Designing a minibinder against toxin CcdB

The target is toxin CcdB from Sphingomonadales.

Target sequence: MAQFDVYASRSGEELLLDCQSDLLDHFDTRFVVPLVPAQTAQKLTRLHPIFEIDGERHIMATQLASAVDSKELGSHVASLADRRYEILNAVDMLVTGV

Starting minibinder: SKMSRKQLVAVLFQALSFLLEGDEEALKALKEAYEEYLKKLEESEEENGEDSEEEEEIAAEFFQKMRDAYIAFKKTGDSELFIKILFS

The two are predicted to dock like this:
């Protein structure tokens, strides 16, 4: 598992972006953010960046960030490591509100 | 579904651990504070049971300290200020 890997959820149809710090890899839980299909007219915002995964646009639903048991992570789908700064900015905005 | 206050604290702790990558002092302090928080929760659960009013207060207080500490750190870059607020 590497930071910013994307997994299918075992319990649902949503994708989960793994934001877990490498320093906390020993934890039983993973810090994840859902990636949900974006509507055609949906606008990019700093809190809700949009990523293309397997040819489909997904919105990072940052406000739905959660800690899940590692067993909830299913198959590996993609990596968003090349979009690290967009992800960092969204999480920063969630925490600070600015 | 609605997250409990304990789950919100866990999410914020993970987010700060992610956002503070590269600042070893701040990360060390955050981990220590979270361990103290978990210890306070465990003691409260032994005395009052899970999801008591005391437990809710412990979680709410720690959540606010983490958020305030990070906001101050973001403004100043000062790890000592982060630590001071976190353990206030």
């Amino acid at each position: 598992m590497a930071q910013f890997d994307v997994y299918a959820s075992r319990s649902g149809e949503e994708l989960l972006l793994d934001c877990q710090s490498d320093l906390l890899d020993h934890f039983d839980t993973r810090f994840v953010v859902p990636l949900v299909p974006a509507q055609t007219a949906q606008k990019l915002t700093r809190l809700h960046p949009i990523f293309e995964i397997d040819g489909e646009r997904h919105i990072m639903a940052t406000q739905l960030a959660s800690a899940v048991d590692s067993k909830e992570l299913g198959s590996h789908v993609a990596s968003l490591a090349d979009r690290r700064y967009e992800i960092l900015n969204a999480v920063d905005m969630l925490v600070t509100g600015v | 579904s609605k997250m409990s206050r304990k789950q919100l604290v866990a999410v914020l702790f993970q987010a700060l651990s992610f956002l503070l990558e590269g600042d070893e002092e701040a990360l060390k302090a955050l981990k220590e504070a979270y361990e103290e928080y978990l210890k306070k929760l465990e003691e409260s659960e032994e005395e009052n049971g899970e999801d008591s009013e005391e437990e809710e207060e412990i979680a709410a207080e720690f959540f606010q300290k983490m958020r305030d500490a990070y906001i101050a750190f973001k403004k100043t870059g000062d790890s000592e200020l982060f630590i001071k607020i976190l353990f206030s």

All structures and outcomes here are computed rather than measured, so every statement about binding is a prediction from a modeled interface.

The first mutant combines L16Y and S17R in the binder's first helix, and it ranks worse than the starting design. L16 originally grazes target V95, while S17 lies against target L24. The mutant cannot be placed reliably on the target, so its new contacts are unknown. Both side chains grow beside hydrophobic residues, which may cause crowding, but neither can be blamed individually.

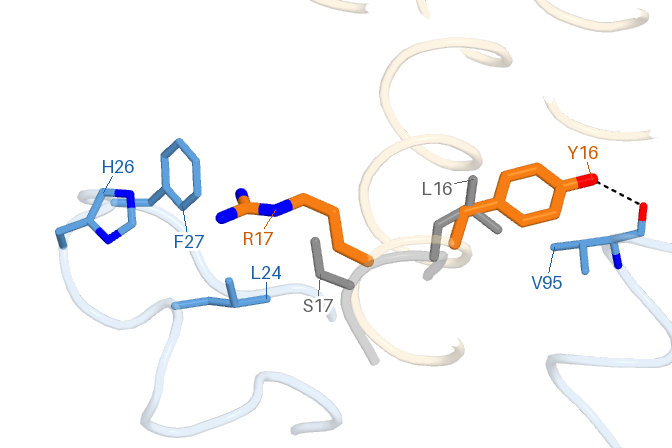
L16Y and S17R near target L24, H26, F27 and V95, with old side chains in gray, new ones in orange and target residues in blue. Throughout, dashed lines are the polar contacts of just the one model drawn; the description keeps to bonds found in a majority of the models.

I71H, in the binder's third helix, is expected to hurt. The isoleucine rests against target T96, and with histidine the model finds no dependable binding position. A flat, polar ring may be a poor replacement for an aliphatic side chain here.

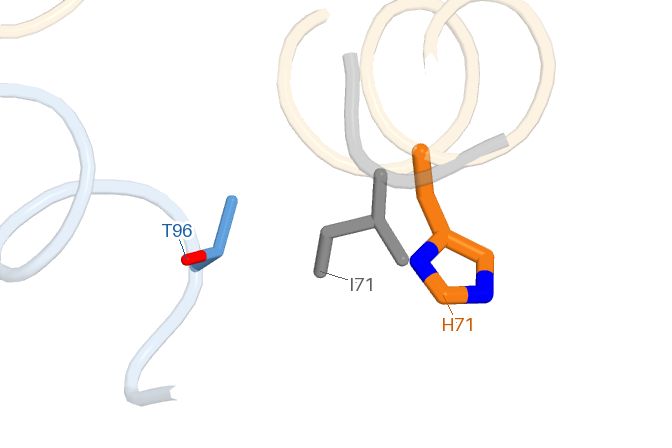
I71H beside target T96.

With L12F in the first helix, the design ranks worse. Binder L12 touches target V95, and the phenylalanine version has no trustworthy modeled complex. Both residues are hydrophobic, so the trouble is more likely the ring's size or shape.

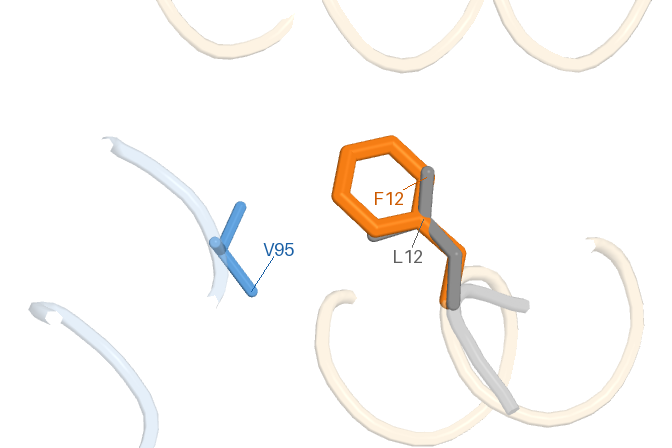
L12F beside target V95.

I71M leaves the ranking about where it was. Methionine is flexible and nonpolar, and could plausibly stand in for isoleucine against target T96. The mutant's placement is uncertain, though, so that contact cannot be confirmed, and I71 stays.

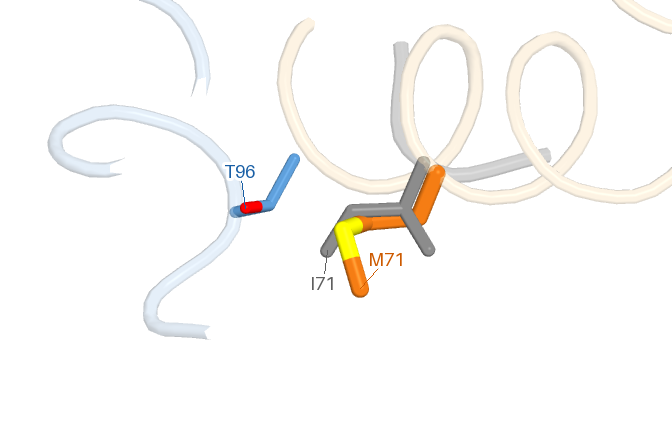
I71M next to target T96.

Putting tryptophan at the same position, I71W, ranks worse. What becomes of the contact with target T96 is unclear, because the complex is not modeled reliably. Taken with histidine and methionine, this suggests that a rigid ring is harder to accommodate here than a flexible chain.

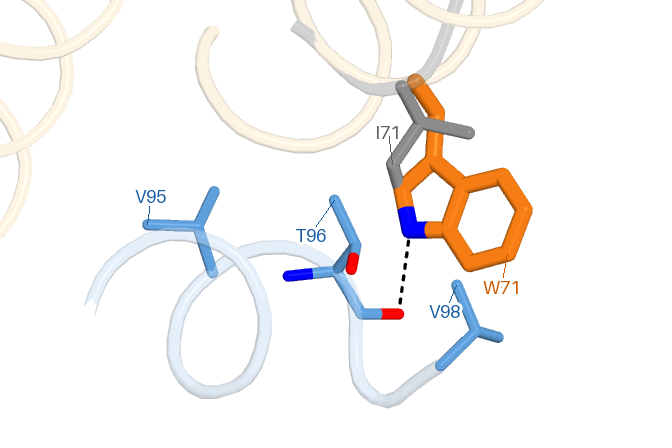
I71W with target V95, T96 and V98.

V11I and L19E together, both in the first helix, are expected to hurt. Binder V11 sits against target A65 and S66, and binder L19 against target V91, D92 and V95. No convincing arrangement emerges for the mutant. Glutamate would bring a negative charge next to two valines and an aspartate, making it the likelier culprit, although this pair cannot separate the two effects.

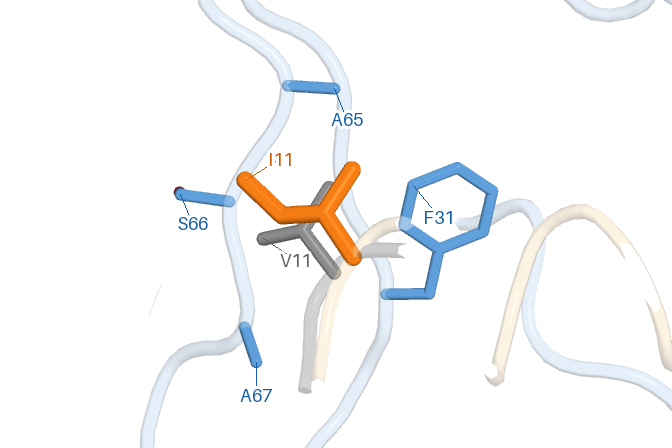
V11I near target F31, A65, S66 and A67, with the mutant laid onto the earlier design's pose.

K31D, in the binder's second helix, ranks worse. The lysine has no stable contact with the target, and the mutant's binding position is unresolved, so contacts do not explain the result. Aspartate reverses the charge and is a poor helix former, either of which could matter indirectly.

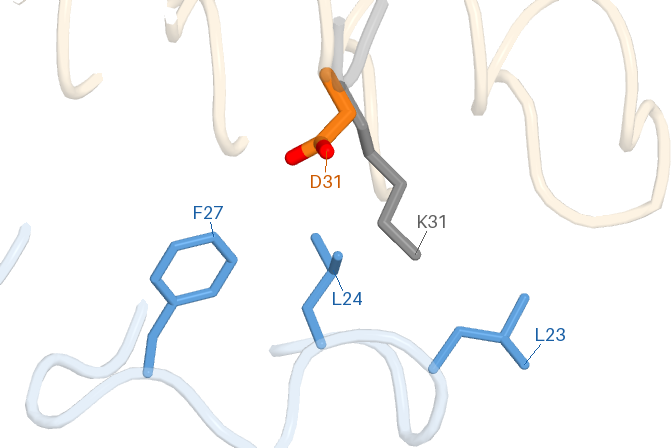
K31D with target L23, L24 and F27.

The mutant carrying L19N and E21L ranks worse. Binder L19 supplies hydrophobic contact with target V91 and V95, while binder E21, in the loop after the first helix, hydrogen bonds to target S21 and forms a salt bridge with target R84. The model cannot settle on a complex for the mutant. Asparagine is less suited to the valines and leucine can make neither polar interaction, so either substitution could contribute.

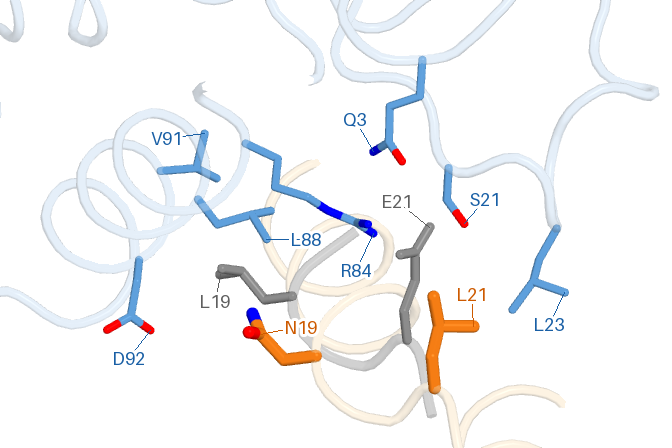
L19N and E21L among target Q3, S21, L23, R84, L88, V91 and D92.

Pairing A15W with K74Y is expected to hurt. The small binder A15, in the first helix, fits against target F31, and binder K74, in the third, forms a salt bridge with target D92. The mutant's geometry is too uncertain to read. Tryptophan may not fit where a methyl group did, and tyrosine gives up the positive charge, but their effects cannot be told apart.

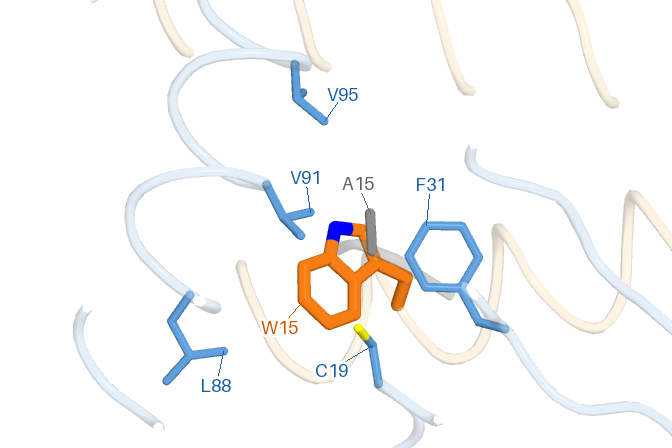
A15W near target C19, F31, L88, V91 and V95.

V11L combined with L19E ranks worse. The original side chains meet target A65 and S66, and target V91, D92 and V95, respectively, and there is no reliable picture of their replacements. L19E is common to this mutant and the V11I pair, which adds to the suspicion against it without showing what position 11 tolerates.

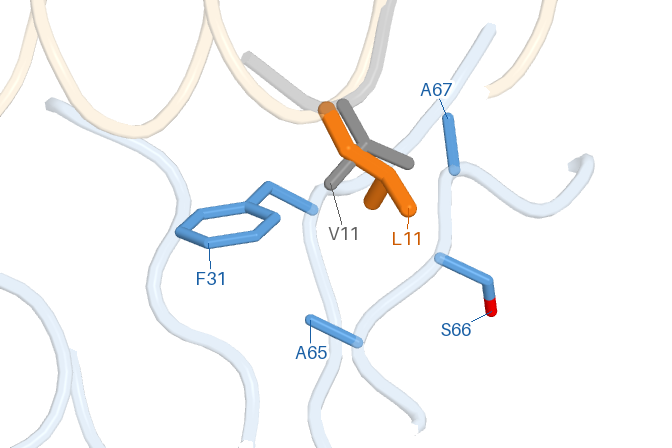
V11L near target F31, A65, S66 and A67, with the mutant overlaid on the earlier design's pose.

F18L, in the first helix, ranks far better. The phenylalanine contacts target Q3, F4, L88 and V91. Leucine keeps F4, L88 and V91, lets go of Q3 and reaches target C19. Meanwhile binder E21 gains a hydrogen bond to target Q3, though it also comes close to the like-charged target D22. A reasonable inference is that leucine's compact, branched shape fits this hydrophobic pocket better and leaves Q3 available to a polar partner. This mutant becomes the best design so far.

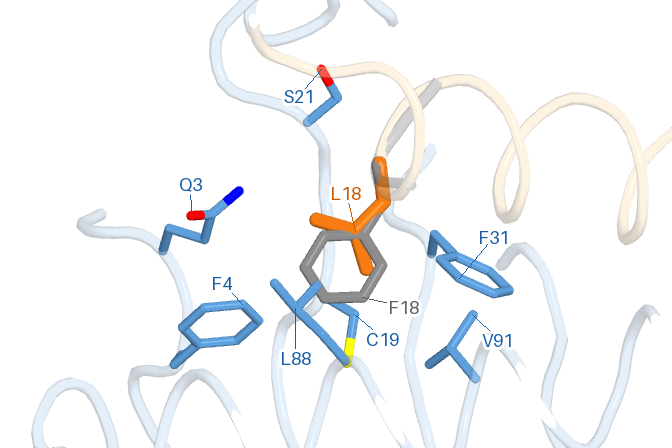
F18L surrounded by target Q3, F4, C19, S21, F31, L88 and V91.

L19E alone, on top of F18L, is expected to hurt a great deal. Binder L19 now lies against target L88, V91, D92 and V95, and with glutamate the model loses any dependable placement. This time the substitution is isolated. The likely cost is losing hydrophobic contact while putting an acid next to D92, a reading consistent with every earlier mutant that made this position polar.

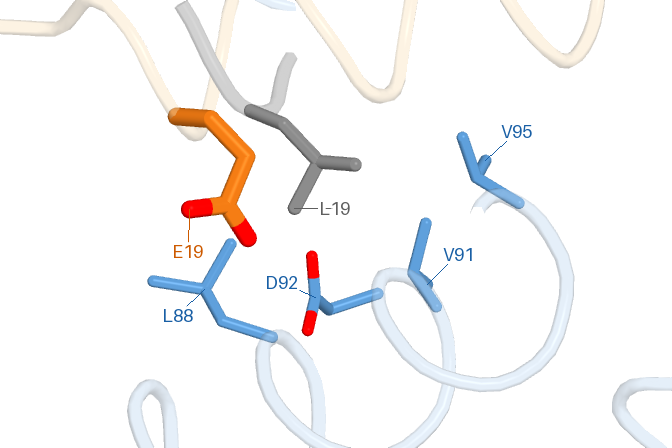
L19E facing target L88, V91, D92 and V95.

E21Q makes little difference to the ranking. Binder E21 hydrogen bonds to target Q3, S21 and the D22 backbone, and pairs with target R84. Glutamine keeps the bonds to Q3 and the D22 backbone but loses the S21 bond and the salt bridge. It also removes the negative charge near D22, so gains and losses may roughly cancel. E21 is retained.

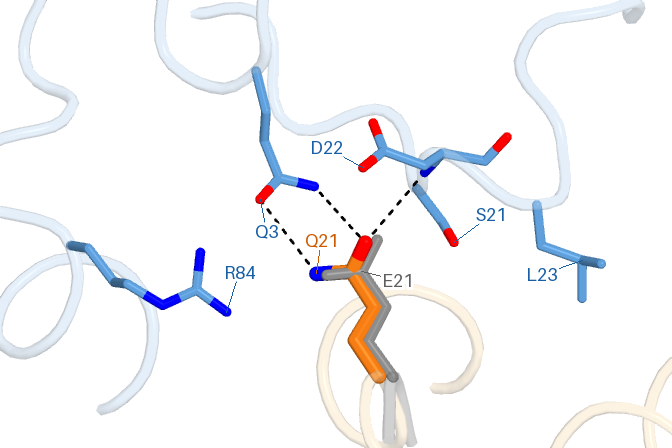
E21Q with target Q3, S21, D22, L23 and R84.

K2P and A10I, made together, are expected to help. Binder position 2, in the N-terminal loop, makes no lasting target contact as either lysine or proline. In the first helix, A10 has none either, whereas isoleucine just reaches target A67. That light touch may extend the interface, and proline may stiffen the start of the chain, but the gain belongs to the pair. Both are carried forward.

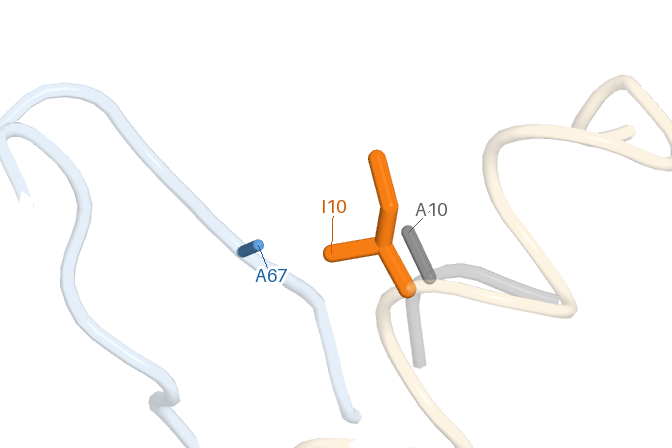
A10I beside target A67.

I71Y ranks worse than the best design so far. Binder I71 only brushes target T96 at this stage, and tyrosine holds no steady target contact at all. Nearby, binder R67 loses its hydrogen bond to the T96 backbone. As with histidine and tryptophan, a ring seems to fit poorly, here apparently disturbing a neighbor too.

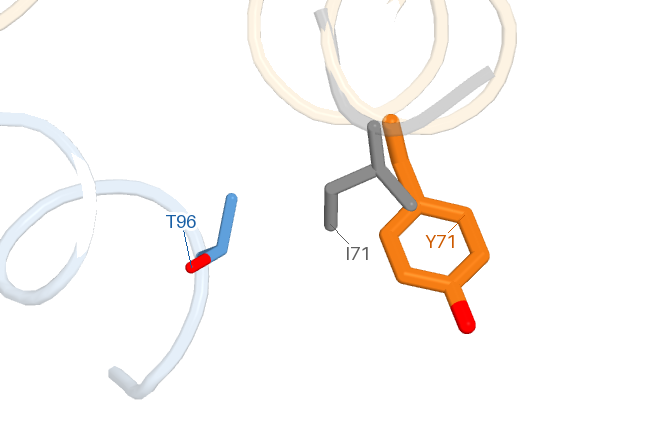
I71Y near target T96.

For L27I with I71V, the ranking is essentially unchanged. In the binder's second helix, isoleucine contacts target L23 just as leucine did, and valine at 71 sits somewhat more firmly against target T96 than isoleucine did. These conservative substitutions appear to be tolerated together, but neither is kept.

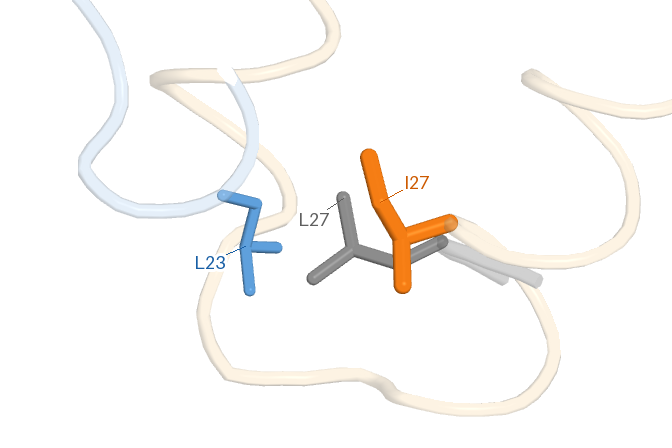
L27I beside target L23.

L27F ranks better. Where the binder's leucine reaches only target L23, phenylalanine covers both L23 and L24. Binder L18 also picks up contact with target S21, and binder E21 with target L23. Since isoleucine added no new partner here, the broader ring probably helps by spanning both target leucines. This is now the best design so far.

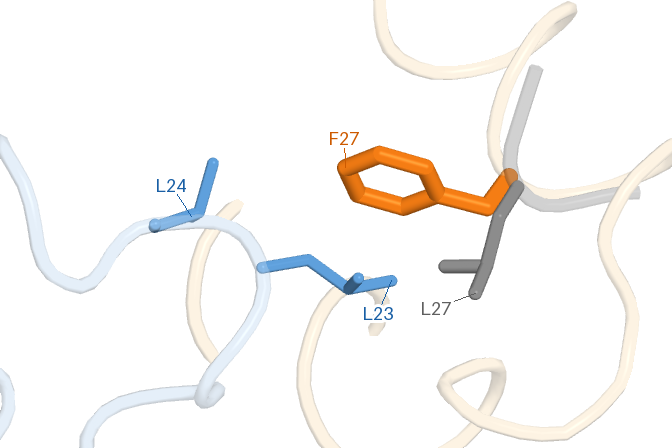
L27F against target L23 and L24.

L18M is expected to hurt badly. Binder L18 contacts target F4, S21, L88 and V91, and methionine keeps all but S21 while adding target C19 and F31. However, binder S17 loses its backbone hydrogen bond to target S21, and binder E21 loses its bonds to target Q3 and S21. Methionine, like phenylalanine, is longer than leucine, and both versions lack the E21 bond to Q3. This suggests that the pocket rewards a shape that lets the neighboring polar groups meet.

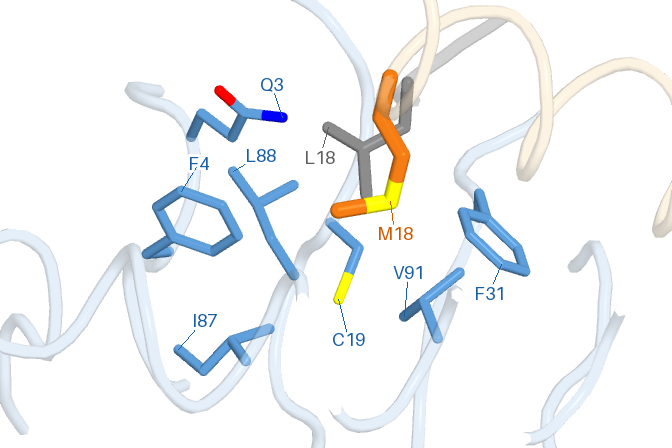
L18M among target Q3, F4, C19, F31, I87, L88 and V91.

The best design overall carries K2P, A10I, F18L and L27F. It ranks far better than the start, and its interface is predicted with confidence.

Final sequence: SPMSRKQLVIVLFQALSLLLEGDEEAFKALKEAYEEYLKKLEESEEENGEDSEEEEEIAAEFFQKMRDAYIAFKKTGDSELFIKILFS

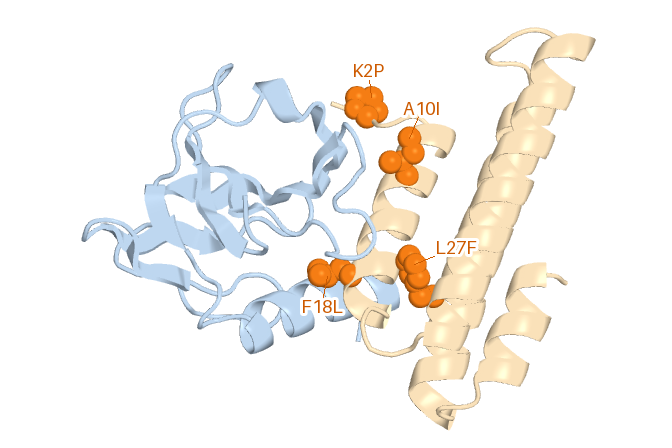
The whole final complex, with the target in pale blue, the binder in pale orange and the side chains that differ from the start as orange spheres.

For this target, the predictions favor a hydrophobic first helix with closely fitted side chains. Leucine is preferred at binder position 18, against target F4, L88 and V91, over both phenylalanine and methionine. Binder position 19 should stay nonpolar against target L88 and V91, and above all avoid glutamate beside target D92. Binder L12 and L16 cover target V95, and phenylalanine at 12 is disfavored. Binder V11 meets target A65 and S66, Q14 and A15 meet target F31, and F13 meets target L24 and F27. Enlarging 15, 16 or 17 ranks worse, though only paired substitutions test this, and the benefit of P2 and I10 is likewise seen only jointly.

Around that core, the predictions favor phenylalanine at binder position 27, across target L23 and L24, and support a hydrogen-bonding residue at binder position 21, where glutamate and glutamine perform similarly. Aspartate at binder position 31 is best avoided. In the third helix, binder R67 bonds to the backbone of target V95 and T96, while binder Y70 and K74 engage target D92. Binder position 71 is best kept aliphatic, since histidine, tryptophan and tyrosine are all expected to hurt.